The target is a DUF4174 domain-containing protein from Vibrio, possibly a single domain of it: MKKILATLAMFATCSVNALTLSDYVPTDSALAQAIHLTSERLSRTMSLDLPDKDILIIDTSKTAEHDYEVNELKQYDSLLLVGGTEHVQKAMITLFGFSVSGDALIVDNIKGPEQIKVKRYAPDTEVPVQEKAIGLLKMLKSESK

The starting antibody Fv, with heavy (HC) and light (LC) chains each numbered sequentially, is: VH: QVQLQESGPGLVKPSETLSLTCTVSGFSVSDNHWHWVRQAPGKGLEWLGVIARRGLVAYNTPFTSRLTISVDTSKNQFSLKLSSVTAADTAVYYCARGVSTYLLHWGQGTLVTVSS VL: EIVLTQSPDFQSVTPKEKVTITCRASQSVGNFLHWYQQKPDQSPKLLIKHATTLESGIPSRFSGSGSGTDFTLTINSLEAEDAATYYCQQGDNDQMTFGQGTKLEIK

Structure prediction before any mutation:
């Protein structure tokens, strides 16, 4: 019994694929849930080489101006903003003083010293949430030029 | 009420670092977006960068290798450093308070001349 | 980078006439387009925010219109004090930009 549990713990430890997803606030977002589930599945099956990054998911429909703590945000490599186009746009204005809209946004280089890079996810047509999750995970891997 | 005042040397030698400070009264520097904008003599306005609320920064792309914007919350100030200056950096430098995506309150501006 | 192109670069106008200044963006900026007045040796002053909203304390002879890529600043019944350079500015991406400016002189 104890040796089997230690083997399972070692196996779970060995599944360090470098992508870590955290939620900034409690969320019931279907997209956030799909991102978590898809990331876990891809990591377990090794179907996609996920990036070595700490990602903070922000459901912008659940945050207000006073909820943002910069020291917490800067602990991550990137922010992933979800929660609907209008909420995402308002969050960008609050955080950075400029407008960017999309179904979801990725903000890279939040730690600095490099300038932030904003990647916009805005498909032309409505797509299933699982497809959005895969698209966003692929965008986290892609290089900003 | 709300006042922004630029301060710093009016003359800087080529290749040296231009350093300016904006002293803010009426608002906390921590809770707003603060911009630097410059205007070369006889030219238009050129945005340099912003230090957004809680210290996040964005710079105008041509300046990213030379520009640093920082905040000193104890003095309620934010600052500009522009390294490796040339005559092309001679301008009036403005600090400004950002609201939404526009610049509502402006300092009076300070002329910085880059000359031997 | 979003380029803002103003027209005209310069205009000499008679008091009490209507003045129209345009700003064209190289891509849509929604309504995140703002107008400033700068008098000689002064800081810029916000006139119009979000394309159409007059800033507090600005005379009602100033108005703004447009959205997306095409914007207009209008001065109805121009006054001598309106002699200045006017700038549009966009805030619809992480690179804030200004138009090149429009200088108005009074005849």
């Amino acid at each position: 019994m104890k040796k089997i549990l230690a083997t399972l713990a070692m196996f779970a430890t060995c599944s360090v694929n470098a992508l870590t997803l955290s939620d900034y606030v409690p969320t019931d977002s279907a997209l956030a849930q799909a991102i978590h589930l898809t990331s876990e599945r891809l990591s377990r099956t090794m179907s996609l080489d996920l990036p070595d990054k700490d990602i903070l998911i922000i459901d912008t429909s659940k945050t207000a101006e006073h909820d943002y703590e910069v020291n917490e945000l800067k602990q991550y490599d990137s922010l992933l903003l979800v929660g609907g186009t209008e909420h995402v746009q308002k969050a960008m204005i609050t955080l950075f003083g400029f407008s960017v809209s999309g179904d979801a946004l990725i903000v890279d280089n939040i730690k600095g010293p490099e300038q932030i890079k904003v990647k916009r996810y805005a498909p032309d047509t409505e797509v299933p949430v699982q497809e959005k999750a895969i698209g966003l995970l692929k965008m986290l891997k892609s290089e900003s030029k | 009420q709300v006042q922004l005042q630029e301060s710093g040397p009016g003359l800087v030698k080529p290749s040296e670092t231009l350093s300016l400070t904006c002293t803010v009264s009426g608002f906390s520097v921590s809770d707003n977006h603060w911009h630097w904008v410059r205007q070369a003599p006889g030219k238009g306005l050129e945005w340099l960068g912003v230090i957004a609320r809680r210290g996040l920064v964005a710079y105008n792309t041509p300046f990213t290798s030379r520009l640093t914007i920082s905040v000193d919350t104890s003095k309620n100030q934010f600052s500009l450093k522009l390294s490796s200056v040339t005559a092309a950096d001679t301008a009036v430098y403005y600090c400004a308070r950002g609201v939404s995506t526009y610049l509502l309150h402006w300092g009076q501006g300070t002329l910085v001349t880059v000359s031997s | 980078e979003i380029v803002l192109t103003q027209s005209p670069d310069f205009q000499s106008v008679t008091p009490k006439e209507k003045v129209t200044i345009t700003c064209r963006a190289s891509q849509s900026v929604g309504n995140f387009l703002h107008w400033y007045q700068q008098k000689p040796d002064q800081s810029p002053k916000l006139l119009i925010k979000h394309a159409t909203t007059l800033e507090s304390g600005i005379p009602s002879r100033f108005s703004g219109s447009g959205s997306g890529t095409d914007f207009t600043l209008t001065i109805n019944s121009l006054e001598a004090e309106d002699a200045a350079t006017y700038y549009c500015q966009q805030g619809d991406n992480d690179q804030m930009t200004f138009g090149q400016g429009t200088k108005l002189e009074i005849k």

All structures and effects on binding described here are computed rather than measured.

The first variant carries LC D92N in CDR-L3, after which the binder is predicted to hold the target about as tightly as the starting design, the initial reference. The aspartate forms a hydrogen bond with target S99, whereas the asparagine only grazes target S99 and V100. Elsewhere, HC V57 gains a backbone hydrogen bond with target I116, and HC A58 and Y59 settle against target I116 and Q115, respectively. These gains may offset the lost bond, or the bond may matter little. The reference is unchanged.

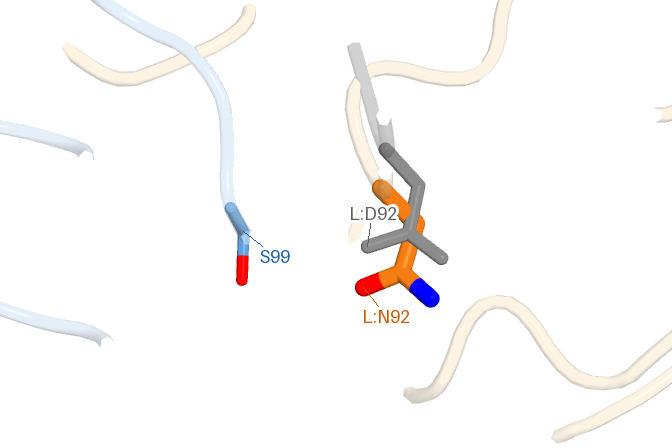
LC D92N is shown beside target S99, with the old side chain in gray, the new one in orange and the target residue in blue. The close-ups each come from a single predicted structure, whose polar contacts are dashed; the text counts only contacts that most of the models share.

LC D92L, at the same position, greatly weakens predicted affinity for the target. Leucine has no side-chain group that could replace the hydrogen bond to target S99, and the variant cannot be placed reliably on the target. Since asparagine gives up that bond without penalty, the likelier problem is a purely hydrophobic side chain at a site suited to some polarity. The mutation is discarded.

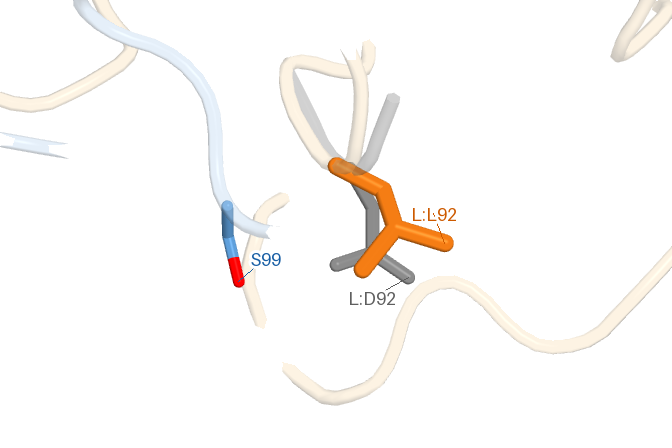
LC D92L is shown near target S99, with the variant laid onto the earlier design's pose.

Our model suggests that HC T101W, in CDR-H3, severely hinders recognition of the target. The threonine rests against target I93 and F98, while the tryptophan variant has no dependable binding geometry. Although both neighbors are hydrophobic, the space beside them may be too small for an indole ring. The reference keeps threonine.

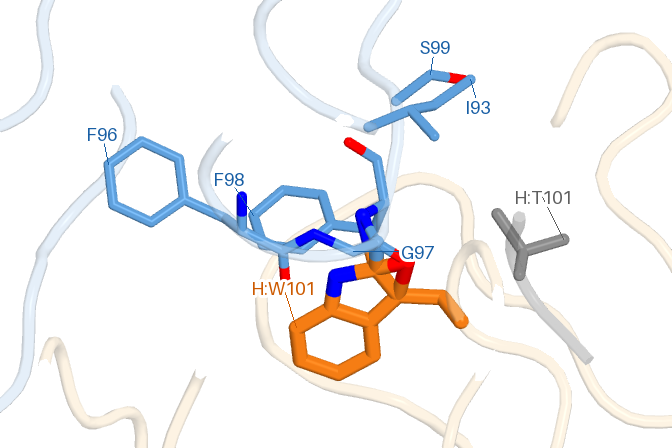
HC T101W is shown with target I93, F96, G97, F98 and S99.

Engineered into the reference, the LC G91L mutation in CDR-L3 is predicted to loosen binding sharply. The glycine shares a backbone-to-backbone hydrogen bond with target S99; with leucine, the modelled complex is too uncertain to assign contacts. Such a bond requires the two main chains to approach closely, which a branched side chain could obstruct directly or by reshaping the loop. Glycine stays.

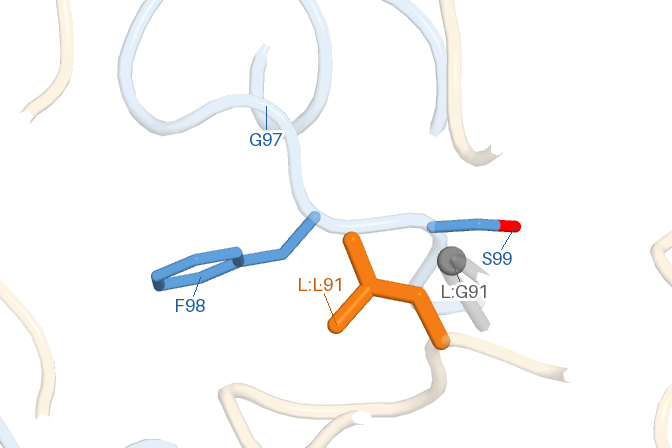
LC G91L is shown with target G97, F98 and S99.

As for HC S100D, in CDR-H3, the binder ends up with better predicted binding. The serine only brushes target I93 and G97, whereas the aspartate lies against I93. Closer packing may contribute, but no new salt bridge or hydrogen bond appears, so the contacts do not explain why a carboxylate suits this site. This variant becomes the reference.

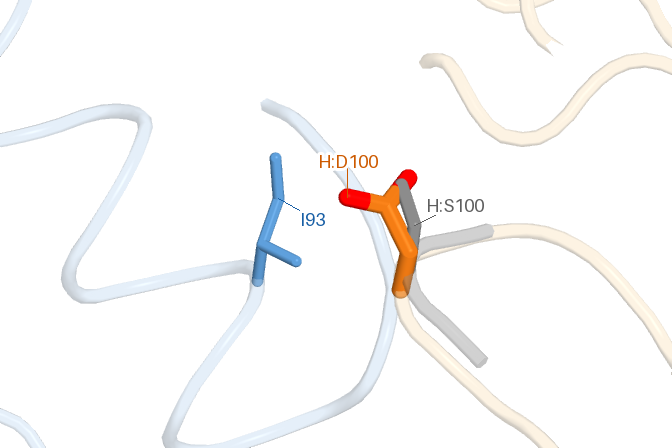
HC S100D is shown beside target I93.

After HC H33L, in CDR-H1, the binder is expected to hold the target more loosely than the reference does. The histidine hydrogen-bonds to the backbone of target I93, T94 and G97 and contacts F96 and G97. Leucine keeps only the F96 contact. HC W47, V50 and A58 gain packing against target F98, while LC N93 loses a backbone hydrogen bond with target S99. The added hydrophobic contact apparently cannot replace polar bonds to the target's main chain, and the mutation is dropped.

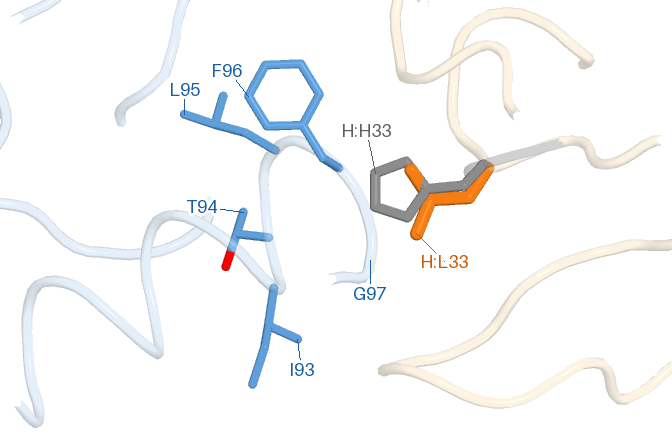
HC H33L is shown with target I93, T94, L95, F96 and G97.

LC D92N, now tested in the presence of HC S100D, leaves predicted affinity essentially as it is. This time the asparagine keeps the hydrogen bond that aspartate makes to target S99. HC V57 gains contact with target Q115, and LC N93 loses its backbone bond with target S99. Neutral results in both backgrounds suggest that the negative charge here is dispensable. The reference retains aspartate.

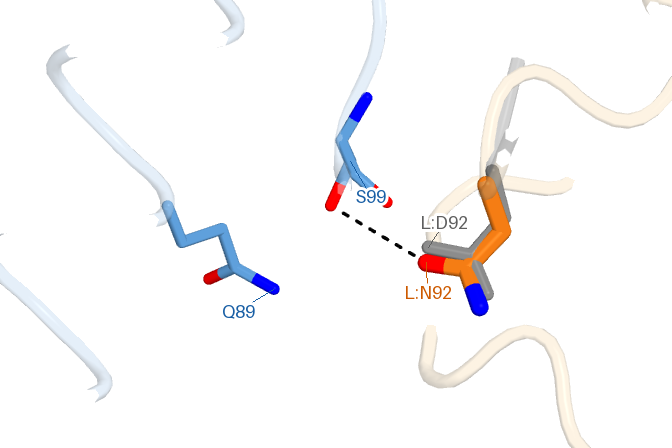
LC D92N is shown with target Q89 and S99.

Our model suggests that LC G91R hinders recognition of the target. Arginine preserves the backbone bond with target S99, adds hydrogen bonds to the backbone of target F96 and G97, and lies against G97 and F98. CDR-H2 gains contacts with target K74, Q115 and I116. However, HC H33 loses its bond to target I93 and its packing against G97, and HC L56 leaves target V70. The arginine may be crowding the segment that HC H33 recognizes. Together with the leucine result, this points to a preference for glycine, which is kept.

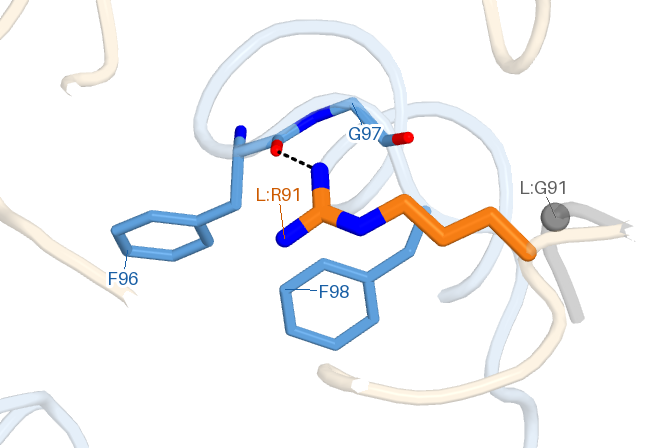
LC G91R is shown with target F96, G97 and F98.

Introduced into the reference, the HC R54K mutation in CDR-H2 preserves modelled binding. The arginine forms a salt bridge with target E69 and rests on target V70. Lysine keeps the V70 contact, lacks the salt bridge, and hydrogen-bonds through its backbone to target K74. Nearby, HC V57 gains contact with target Q115 and HC L56 loses contact with target V70. The salt bridge thus seems replaceable, and the reference is unchanged.

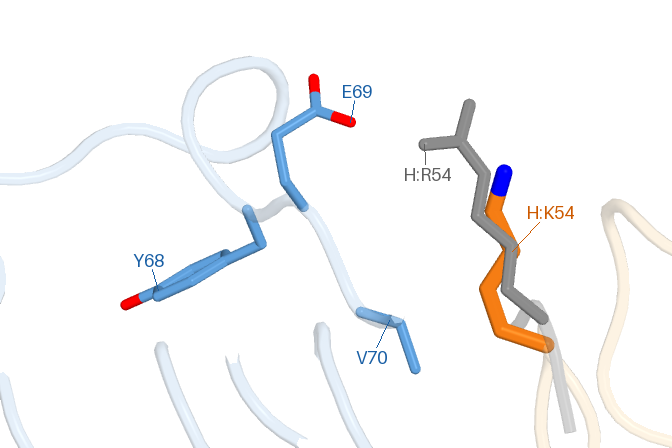
HC R54K is shown with target Y68, E69 and V70.

With HC H33D, the binder is predicted to end up binding worse. The histidine's hydrogen bonds to the target backbone and its packing against target F96 and G97 give way to faint contact with I93 and G97. Aspartate is polar, but it is shorter and normally cannot donate a hydrogen bond to a carbonyl. Since leucine also falls short, the site probably favors histidine's combination of a donor and a flat ring. Histidine is retained.

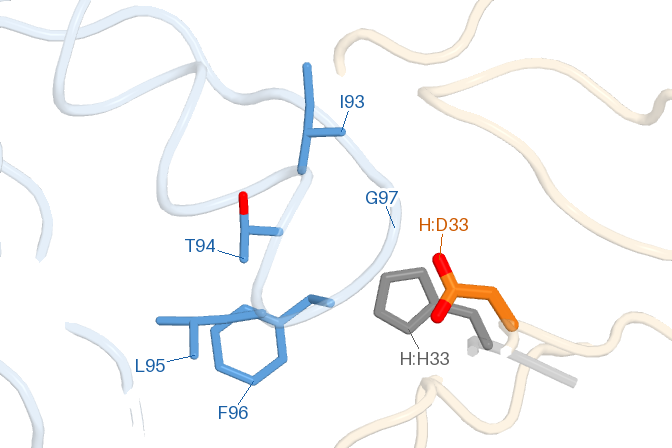
HC H33D is shown with target I93, T94, L95, F96 and G97.

After LC D94G, in CDR-L3, the computed hold on the target is about as tight as that of the reference. The aspartate's packing against target F98 is exchanged for a backbone-to-backbone hydrogen bond with target S99. HC L56 gains contact with target L95, HC A58 reaches target F98 and I116, and HC H33 loses its bond to target G97. These changes appear to balance, and the mutation is not carried forward.

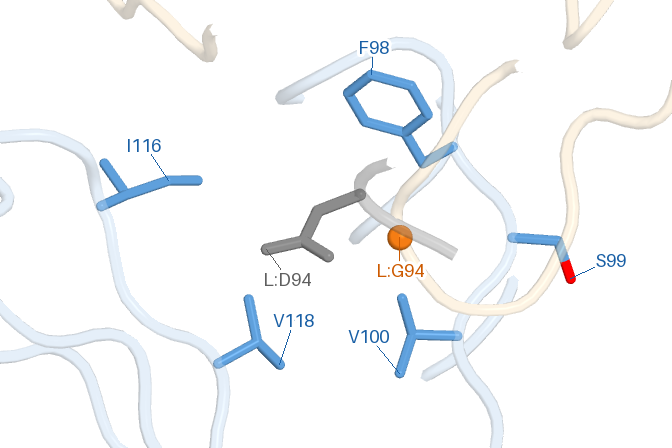
LC D94G is shown with target F98, S99, V100, I116 and V118.

LC D94T, at the same position, improves predicted affinity for the target. Threonine keeps the contact with target F98 and also reaches target V118. HC V57 and A58 gain contacts with target Q115 and F98, respectively, while HC L56 leaves target V70. An uncharged side chain bearing a methyl group plausibly suits this hydrophobic patch better than a carboxylate, and the glycine result suggests that removing the charge alone is not enough. The reference becomes HC S100D + LC D94T.

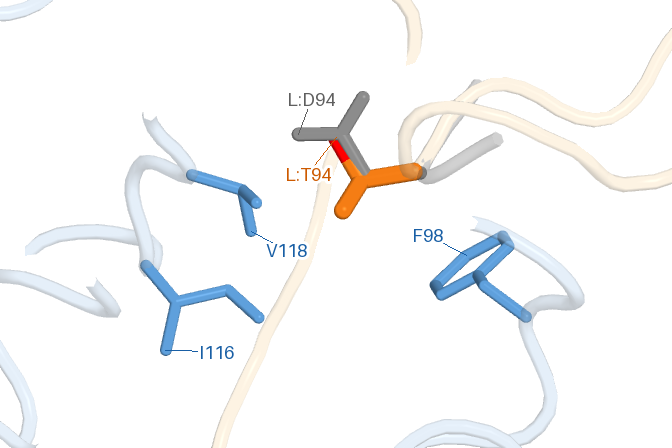
LC D94T is shown with target F98, I116 and V118.

Our model suggests that LC M96R, in CDR-L3, impairs recognition of the target. Methionine makes only glancing contact with target F98, whereas arginine packs against it and hydrogen-bonds to the backbone of target F96 and G97. In exchange, contacts are lost between HC A58 and target F98, HC T101 and target S99, and LC T94 and target V118. As with LC G91R, a long, charged side chain here may disturb its neighbors more than its own bonds repay. Methionine stays.

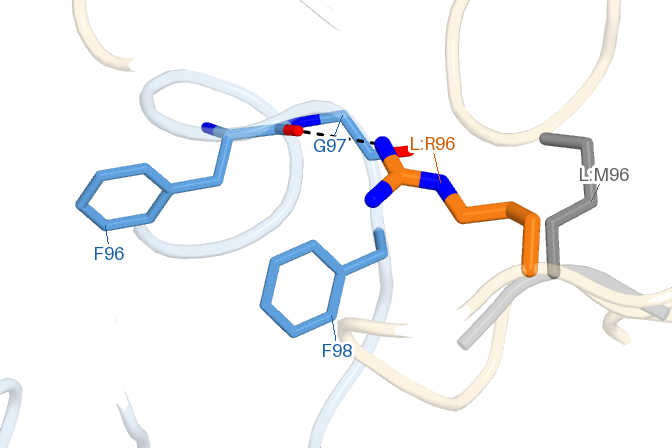
LC M96R is shown with target F96, G97 and F98.

Engineered into the reference, the HC R54G mutation tightens predicted binding. In this background the arginine only rests on target V70, with no salt bridge. Glycine gives up that contact and forms a backbone hydrogen bond to target K74. Lysine makes the same bond without benefit in the earlier background, so the bond alone is an unlikely explanation. Glycine may let the loop adopt a more favorable shape, or relieve repulsion from target K74. The mutation joins the reference.

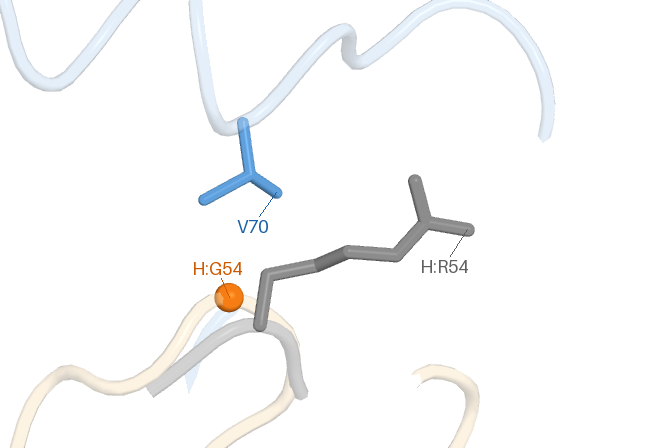
HC R54G is shown beside target V70.

As for LC D92Y, the binder is expected to bind about as well as before. The aspartate now only skims target S99 and V100, while tyrosine packs against both and forms backbone hydrogen bonds with them. LC M96 gains contact with target F98, but HC A58 loses it and LC T94 leaves target V118, which may cancel the gains. Tolerance of tyrosine, which is large but carries a hydroxyl, suggests that size alone does not explain the leucine result. The mutation is not adopted.

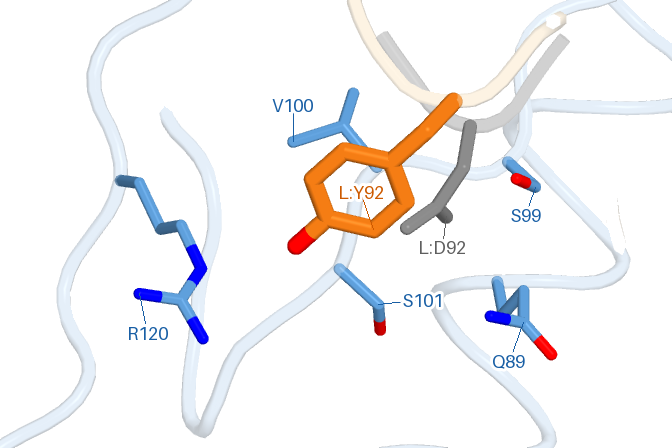
LC D92Y is shown with target Q89, S99, V100, S101 and R120.

The best design overall is HC R54G + HC S100D + LC D94T, which has a confidently modelled interface and is predicted to bind far better than the starting design: VH: QVQLQESGPGLVKPSETLSLTCTVSGFSVSDNHWHWVRQAPGKGLEWLGVIARGGLVAYNTPFTSRLTISVDTSKNQFSLKLSSVTAADTAVYYCARGVDTYLLHWGQGTLVTVSS VL: EIVLTQSPDFQSVTPKEKVTITCRASQSVGNFLHWYQQKPDQSPKLLIKHATTLESGIPSRFSGSGSGTDFTLTINSLEAEDAATYYCQQGDNTQMTFGQGTKLEIK

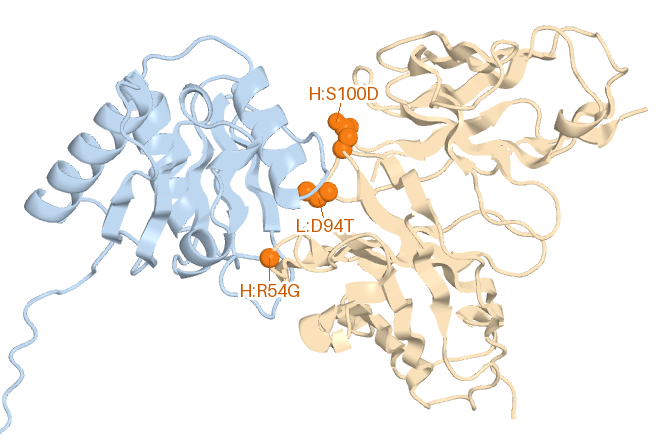
The whole final complex is shown with the target in pale blue, the binder in pale orange and the side chains that differ from the start as orange spheres.

Taken together, the predictions favor a binder that fits closely around target residues I93 to S99, where a helix runs into a loop. Polar contacts anchor this segment: HC H33 bonds to the backbone of target T94, and the backbone of LC G91 bonds to target S99. Around them, HC W47, V50, A58 and T101 surround target F98, HC H33, A52 and L56 meet target F96, and HC D100, HC T101 and LC F32 cover target I93. CDR-H2 extends the interface through backbone hydrogen bonds from HC G54, V57 and Y59 to target K74, I116 and Q115, respectively.

Among the residues tested, the predictions favor a hydrogen-bonding histidine at HC 33, glycine at LC 91 and HC 54, aspartate at HC 100, and a compact threonine at both HC 101 and LC 94, the latter reaching target V118. LC 92 accepts aspartate, asparagine or tyrosine, all of which carry a polar group. The predictions disfavor leucine at LC 92, leucine or aspartate at HC 33, bulky side chains at LC 91 and HC 101, and arginine directed at target F96 to F98, even where it adds hydrogen bonds.